A tryptophan sits immediately before the paired cysteines of the target, the cytochrome c-type biogenesis protein DsbD, a protein-disulfide reductase from a hydrothermal vent metagenome. The starting design, a 68-residue minibinder, laid two helices around this tryptophan and the neighbouring loops. All structures and outcomes described here came from computation, and none was measured by experiment.

Target sequence, possibly a single domain of the protein: MLAYGILLWGLVARGGGDMLAPLSGYGASGTQVEQTHLKFERIKSSNDLDQVLTKANKNNQIVMLDFYADWCISCKELERFVFSNADVVNAMKNAIPLQADVTDNDATDKALMARFNIIGPPAILFFKNGIENRSQRIVGEINAQGYLEHLIKVQ

Starting binder sequence: DREKELFLYNFVRSYLIIREMLRELVANALSGDDPDGLTDEEIIEKYRLYKKMLRKIPEYFADFAAAN

A model of the two together, with the target as the first chain:
Amino acid sequence: MLAYGILLWGLVARGGGDMLAPLSGYGASGTQVEQTHLKFERIKSSNDLDQVLTKANKNNQIVMLDFYADWCISCKELERFVFSNADVVNAMKNAIPLQADVTDNDATDKALMARFNIIGPPAILFFKNGIENRSQRIVGEINAQGYLEHLIKVQ
Amino acid sequence: DREKELFLYNFVRSYLIIREMLRELVANALSGDDPDGLTDEEIIEKYRLYKKMLRKIPEYFADFAAAN
């Protein structure tokens, strides 16, 4: 499994450029790629999350929380192959997508991860009416179609 | 535990890929063959970035081991 994962990454990275940065050669210019991407609101603390959950509950909006780190290759693959997909962006238009950047792994990051029993990225959590449905977490690999099918179940 | 296996897999996979990217960066810099046309300053900055990432990943693994 690990050798397969490294081989697959090598093939994609060599064909698609630097996976740790936005792909400049994939489709359009780097700035255009950013404009077609799902727009995350960055949060840091549990209090930040609670404020968004309160707002979302008033508006009957689903909240998605994406745990992300700069070193996380699977997170970069989600950005490239799922969150830049136009159908995914459209399907999320009435939801609130949040991103917790836990790269620093400081006390605040650890507290947020501990609240949800998350050891580290990647993890995608879904909240409805201010309450997480743990059965709907995405912690494994998923492509754009799988994510869209998953969203149907979240509703 | 499936969720713990996925976290461990992702930690190890990310570490090994970034380590390979660092090896390639150094090899290209030493050979003088830089397919991306990076300046020396850009190469040094990427080197520092990849090294920082490789230091951070074991911190998560240590936290995982302490929790279990």

Each variant was compared with its parent, the best design up to that point. The first put aspartate in place of Glu59, a residue on the binder's second helix that only grazed the target's Asn105. When this replacement was applied, predicted binding stayed about the same. Asp59 grazed Asn105 just as lightly, so shortening the acid apparently mattered little, and the starting design remained the parent.

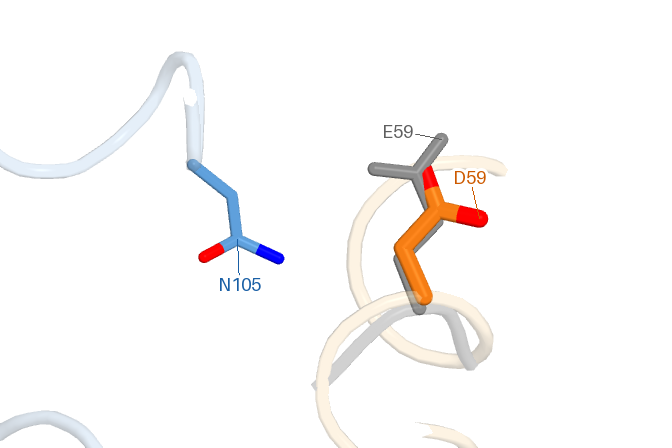
Aspartate in place of the binder's Glu59 near Asn105, with the old side chain gray, the new one orange and the target's residues blue. Dashes in these pictures mark polar contacts in a single prediction; the text follows the consensus of the predictions, so the two can differ.

The next variant had phenylalanine in place of Tyr60. The tyrosine, also on the second helix, lay against the target's Trp71, Val102, Asn105 and Met113 and hydrogen-bonded to the backbone of Val102. With phenylalanine introduced, binding was predicted to improve. The new ring gave up the hydrogen bond but kept those neighbours and added the target's Gly120. This largely nonpolar pocket probably suited a plain ring better than one carrying a hydroxyl, which must shed water to be buried. The variant became the parent.

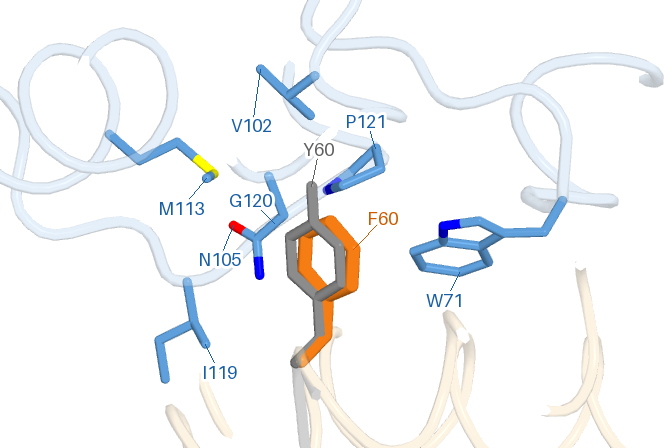
Phenylalanine in place of the binder's Tyr60, among the target's Trp71, Val102, Asn105, Met113 and Gly120.

Alanine in place of Ser14 and glycine in place of Ile17, both on the first helix, were then combined with leucine in place of Glu59 and tyrosine in place of Phe60. On the target, Ser14 had touched Trp71 and hydrogen-bonded to the Ile73 backbone, Ile17 had rested on Ile73, Glu59 had brushed Asn105, and Phe60 had filled the pocket beside Trp71. On introducing the set, we saw far looser predicted binding. No reliable bound structure emerged, so there were no new contacts to read. Losing the serine's hydrogen bond and putting flexible glycine inside a helix were plausible costs, but neither was isolated, and the parent was kept.

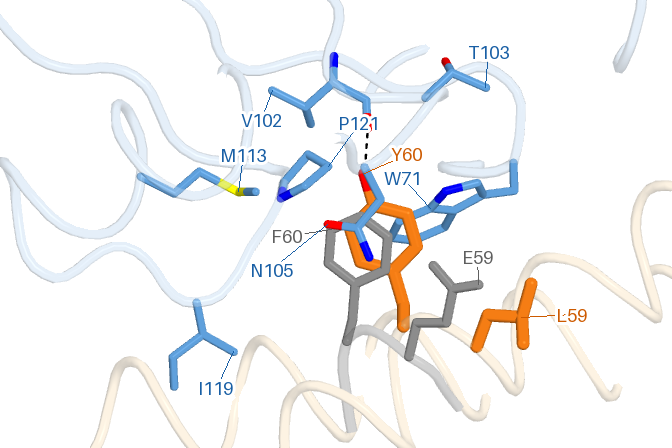
Tyrosine in place of the binder's Phe60 and leucine in place of Glu59, with the target's Trp71, Val102, Asn105 and Met113.

A variant with glutamine in place of Phe60 exchanged the ring that touched the target's Trp71, Val102, Asn105, Met113 and Gly120 for an amide. Built from the parent, it was predicted to be much the weaker binder. Gln60 hydrogen-bonded to Trp71 and still met Asn105, but it lost Val102, Met113 and Gly120, and the binder shifted. A polar bond seemed a poor substitute for a broad hydrophobic surface here, and phenylalanine stayed.

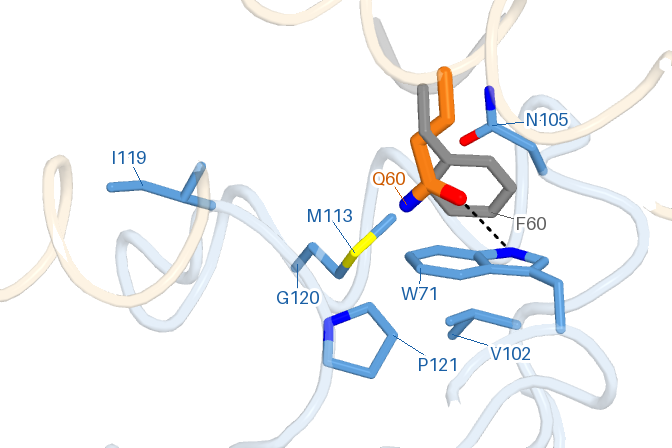
Glutamine in place of the binder's Phe60, with the target's Trp71, Val102, Asn105 and Met113.

Another variant combined histidine in place of Arg13, leucine in place of Met21, tryptophan in place of Asp36 and phenylalanine in place of Glu42. Arg13, on the first helix, had formed a salt bridge with the target's Glu77, while the others had no consistent target contact in the parent. Owing to these replacements together, the modelled complex weakened greatly. The binder moved, leaving His13 just touching the target's Ile73, Leu21 against its Leu8, Trp36 against its Trp9 and Phe42 barely reaching its Ala13. The missing salt bridge was a likely contributor, though the blame could not be divided. None of the replacements was kept.

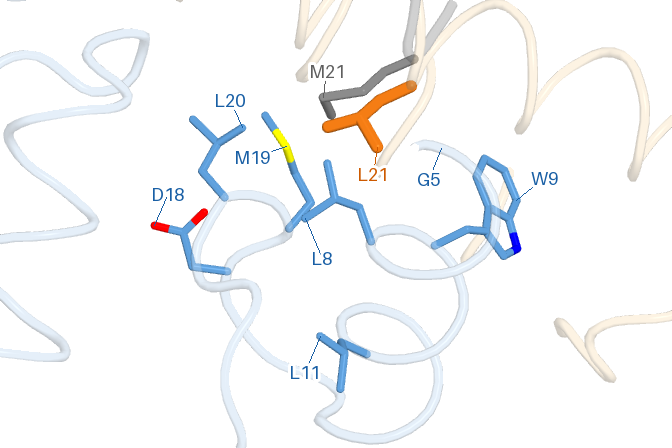
Leucine in place of the binder's Met21, near the target's Leu8, Trp9 and Leu20.

Valine in place of Ile18 shortened a first-helix side chain that leaned on the target's Trp71. When it was applied, the predicted hold on the target weakened. Val18 scarcely reached the tryptophan, and the binder settled in a different position. Isoleucine's extra carbon was probably needed to close the gap to the ring, so Ile18 was retained.

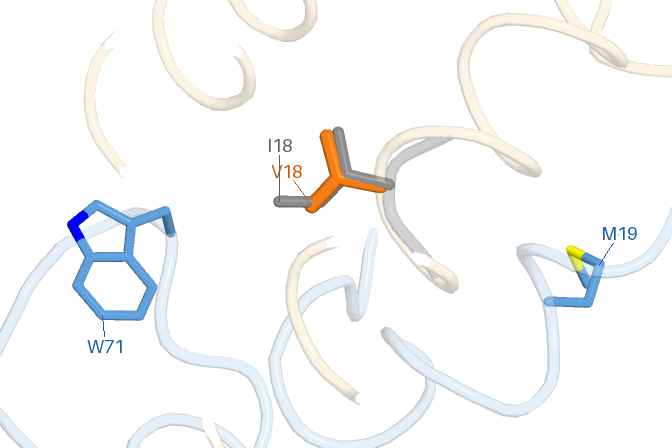
Valine in place of the binder's Ile18, beside the target's Met19 and Trp71.

Glutamate in place of Arg13 reversed the charge of the residue paired with the target's Glu77. Once this was introduced into the binder, binding was expected to weaken sharply. Glu13 lay against the target's Leu2 with no salt bridge, and the binder's Leu6 lost touch with the target's Gly140. Replacing an attractive pair with two nearby acids was the likely cause, and arginine stayed.

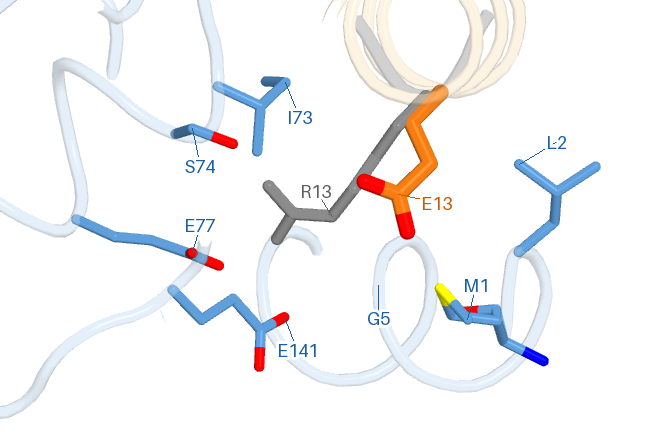
Glutamate in place of the binder's Arg13, with the target's Leu2, Ile73, Ser74 and Glu77.

The following variant carried methionine in place of Leu6, aspartate in place of Glu42, phenylalanine in place of Glu59 and tyrosine in place of Phe60. Leu6 had covered the target's Val139 and Gly140, Glu42 had no lasting contact, Glu59 had skimmed Asn105, and Phe60 had occupied the pocket by Trp71. With these introduced, we saw looser binding in the prediction. Met6, Asp42 and Phe59 behaved much like their predecessors. Tyr60 regained its hydrogen bond to the Val102 backbone, while the binder's Lys56 let go of the target's Asp104. The result fitted the earlier preference for phenylalanine at position 60, although the other replacements may have contributed. The parent was unchanged.

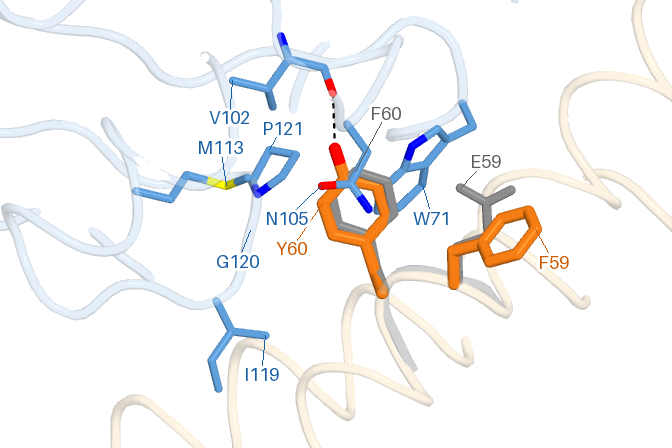
Tyrosine in place of the binder's Phe60 and phenylalanine in place of Glu59, with the target's Trp71, Val102, Asn105 and Met113.

Glutamine in place of Phe7 came together with arginine in place of Leu30, asparagine in place of Asp34 and arginine in place of Lys46. Phe7, on the first helix, had lain on the target's Ile119 and Gly120, and Lys46, on the second, had only just reached the target's Asp18. Leu30 and Asp34 made no regular contact. Set against its parent, this variant was the stronger binder by prediction. Gln7 stayed against Ile119 and hydrogen-bonded to its backbone, Arg46 packed against Asp18 and formed a salt bridge with it, and Arg30 and Asn34 remained off the interface. The binder's Met21 and Tyr50 also gained contact with the target's Leu20. Either new polar interaction could have helped, but no replacement could be credited alone. All were carried into the new parent.

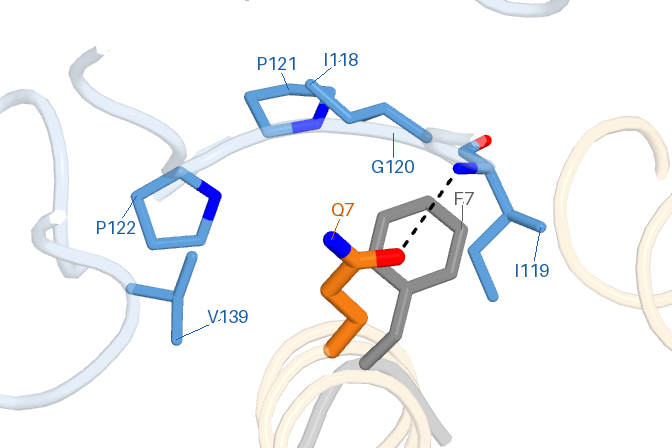
Glutamine in place of the binder's Phe7, alongside the target's Ile119, Gly120 and Val139.

Arginine in place of Glu24 changed a first-helix residue that had no steady partner on the target. After this charge reversal, the computed complex held about as well as before. Arg24 only brushed the target's Val12, while the binder's Leu16 and Ile17 lost contact with the target's Leu2 and Trp9, respectively. The arginine apparently found nothing useful to pair with, and it was not adopted.

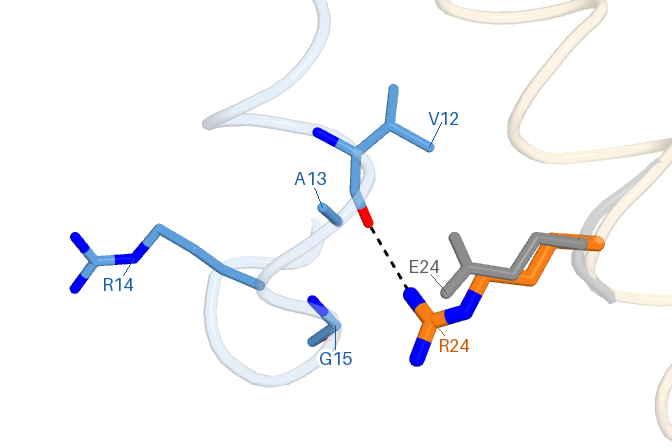
Arginine in place of the binder's Glu24, near the target's Val12, Ala13 and Arg14.

Serine was then put in place of Glu59, which still made only glancing contact with the target's Asn105. When it was applied, the predicted grip on the target strengthened. Ser59 hydrogen-bonded to Asn105. The binder's Lys56 traded its backbone hydrogen bond with the target's Asp104 for a salt bridge and came to rest on Thr103, and the binder's Tyr50 gained a hydrogen bond to the target's Asp18. Since aspartate had made no difference here, shortness alone was an unlikely explanation. A small neutral hydroxyl probably suited Asn105, and removing the acid may have freed Lys56 to pair with the target. This variant became the parent.

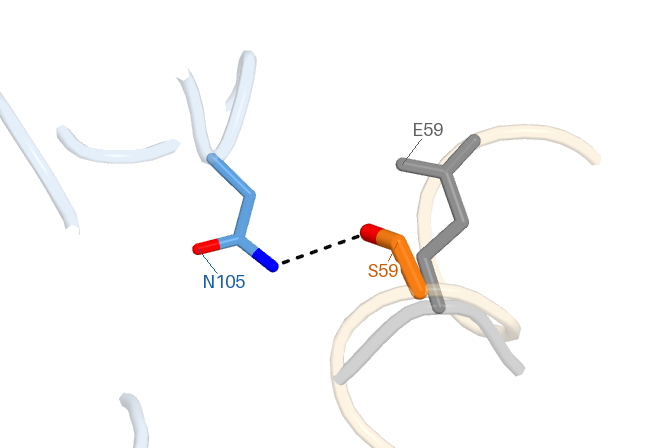
Serine in place of the binder's Glu59, next to the target's Asn105.

Tyrosine in place of Met53 altered a second-helix residue that lay among the target's Leu20, Asp70 and Trp71. With this in the binder, modelled binding became much weaker. Tyr53 kept Asp70 and Trp71 but lost Leu20, and the binder's Lys56 lost both its Thr103 contact and its salt bridge with Asp104. A rigid ring probably could not follow the space that flexible methionine filled, so Met53 stayed.

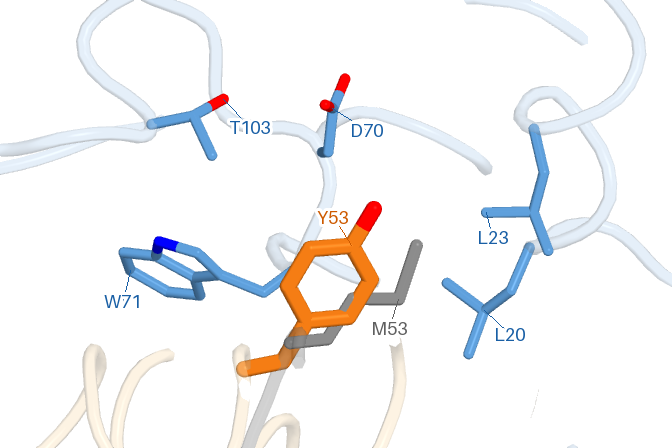
Tyrosine in place of the binder's Met53, with the target's Leu20, Asp70, Trp71 and Thr103.

Alanine in place of Ser31 fell at the end of the first helix, where the serine did not engage the target. On introducing it, we saw steady predicted binding. Ala31 made no contact either, which probably explained the indifference, and the parent stood.

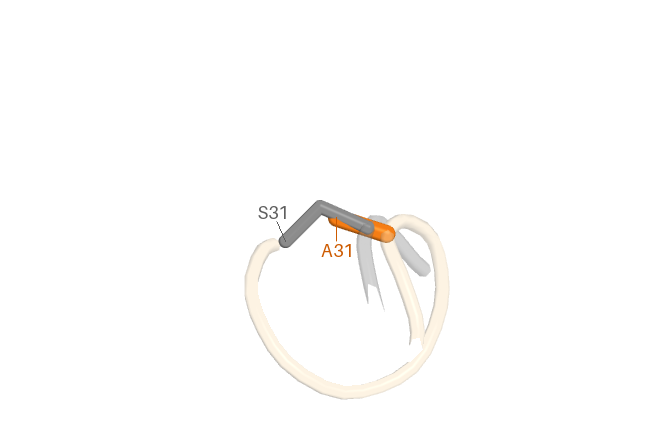
Alanine in place of the binder's Ser31, with no target residue close enough to be drawn.

A variant with tyrosine in place of Arg46 changed the side chain that packed against the target's Asp18 and formed a salt bridge with it. Built from the parent, it was computed to be by far the weaker binder. The binder shifted, and Tyr46 lay against the target's Gly5, Trp9 and Leu11, hydrogen-bonding to the backbone of its Gly5 and Ile6. The binder's Phe11 also left the target's Ile119 and Gly120. The new contacts apparently could not make up for the lost charge pair and the displacement, and arginine was retained.

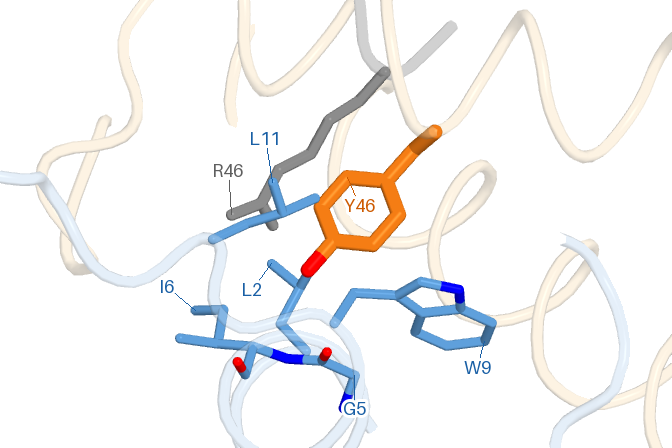
Tyrosine in place of the binder's Arg46, with the old binder laid onto the new pose, near the target's Gly5, Ile6, Trp9 and Leu11.

Alanine in place of Ser14 was next tried alone. The serine had touched the target's Trp71 and hydrogen-bonded to the backbone of Ile73. Owing to this replacement, the predicted complex weakened. Ala14 still met Trp71 but had no hydroxyl to offer Ile73, which suggested that the hydrogen bond was worth having. The loss was smaller than when the same replacement came in a group, so the others had probably added to that result. Ser14 was kept.

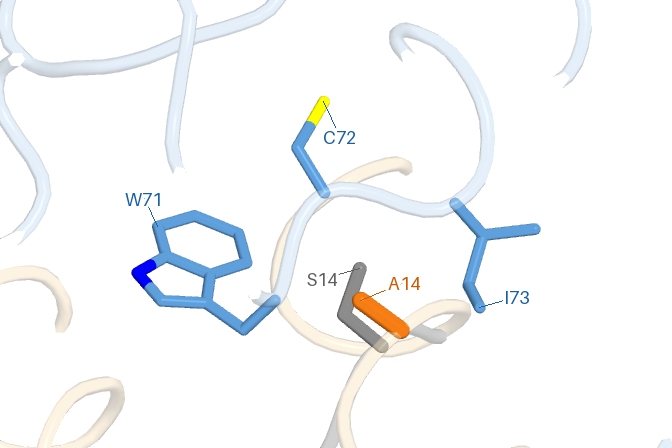
Alanine in place of the binder's Ser14, beside the target's Trp71, Cys72 and Ile73.

Serine in place of Ala67 added a hydroxyl near the binder's C-terminus, where the alanine just reached the target's Ile119. When it was applied, predicted binding persisted about unchanged. Ser67 touched Ile119 just as faintly, presumably too far out to matter, and was not carried forward.

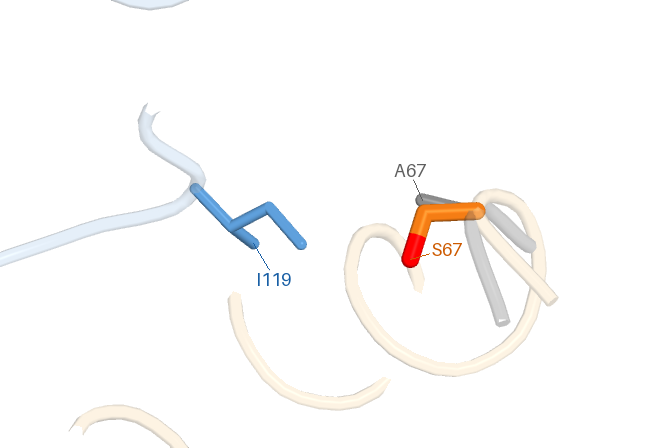
Serine in place of the binder's Ala67, near the target's Ile119.

Tyrosine in place of Phe64 modified a second-helix ring that rested on the target's Ile119. With this introduced, binding was expected to stay about level. Tyr64 kept the same contact, although the binder's Lys56 slipped off the target's Thr103. Unlike at position 60, the hydroxyl seemed to be tolerated, perhaps because it could face water. The parent was kept.

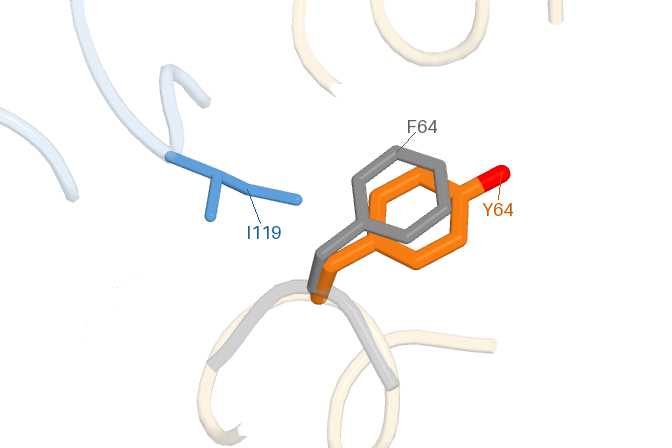
Tyrosine in place of the binder's Phe64, against the target's Ile119.

Valine in place of Phe11, isoleucine in place of Arg13, valine in place of Ser14 and glutamate in place of Lys56 were applied together. On the target, Phe11 had spanned Trp71, Ile119 and Gly120, Arg13 had paired with Glu77, Ser14 had met Trp71 and bonded to the Ile73 backbone, and Lys56 had rested on Thr103 and paired with Asp104. On introducing them, we saw far looser predicted binding. No dependable complex could be modelled. Removing an aromatic ring, a hydroxyl and positive charges all at once probably left too little to hold the binder in position, though the individual shares were unknown. The set was dropped.

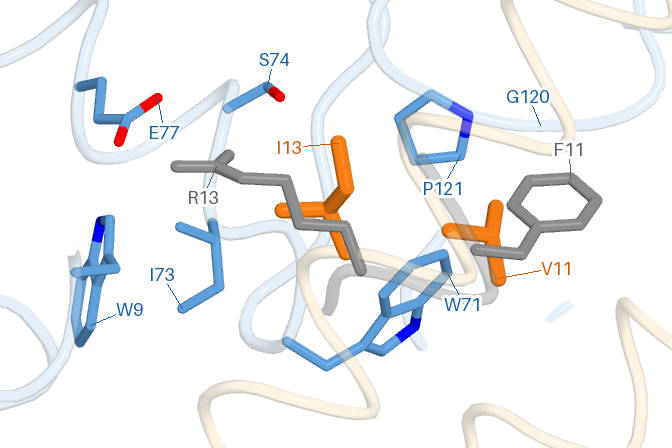
Isoleucine in place of the binder's Arg13 and valine in place of Phe11, with the variant laid onto the earlier design's pose, near the target's Trp71, Ile73, Glu77 and Gly120.

The best design overall was the variant that introduced Ser59. It also carried Gln7, Arg30, Asn34, Arg46 and Phe60 from its forerunners. It was predicted to bind far better than the starting design, and its interface was modelled with confidence.

Final binder sequence: DREKELQLYNFVRSYLIIREMLRELVANARSGDNPDGLTDEEIIERYRLYKKMLRKIPSFFADFAAAN

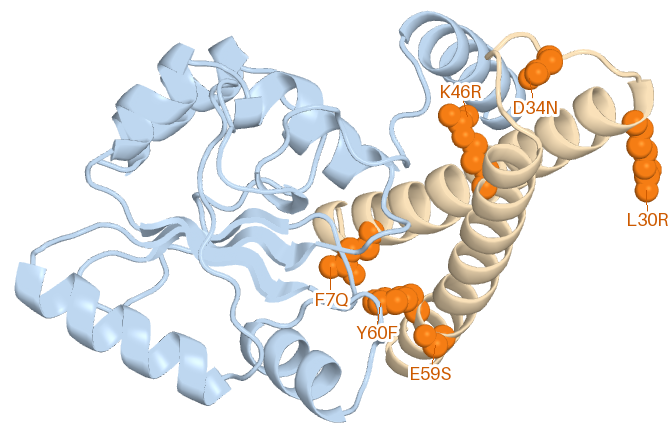
The whole final complex, with the target pale blue, the binder pale orange and the side chains that differ from the start as orange spheres.

Taken together, the predictions favored a close hydrophobic fit around the target's Trp71. That meant phenylalanine at binder position 60, reaching the target's Val102 and Met113, with isoleucine at 18 and flexible methionine at 53. The binder's Phe11, Ile17 and Ile57 completed this surface in the model, but were never varied alone. Around it, the predictions favored arginine at binder positions 13 and 46, facing the target's Glu77 and Asp18, and serine at 14 and 59, bonding to the target's Ile73 backbone and Asn105. The binder's Lys56 added a salt bridge to the target's Asp104, though its separate worth was untested, as was that of Gln7.

The predictions argued against a polar group at binder position 60, a shorter side chain at 18, tyrosine at 46 or 53, an acid at 13 and loss of the hydroxyl at 14. Positions 24, 31, 64 and 67 tolerated the replacements tried without any predicted gain.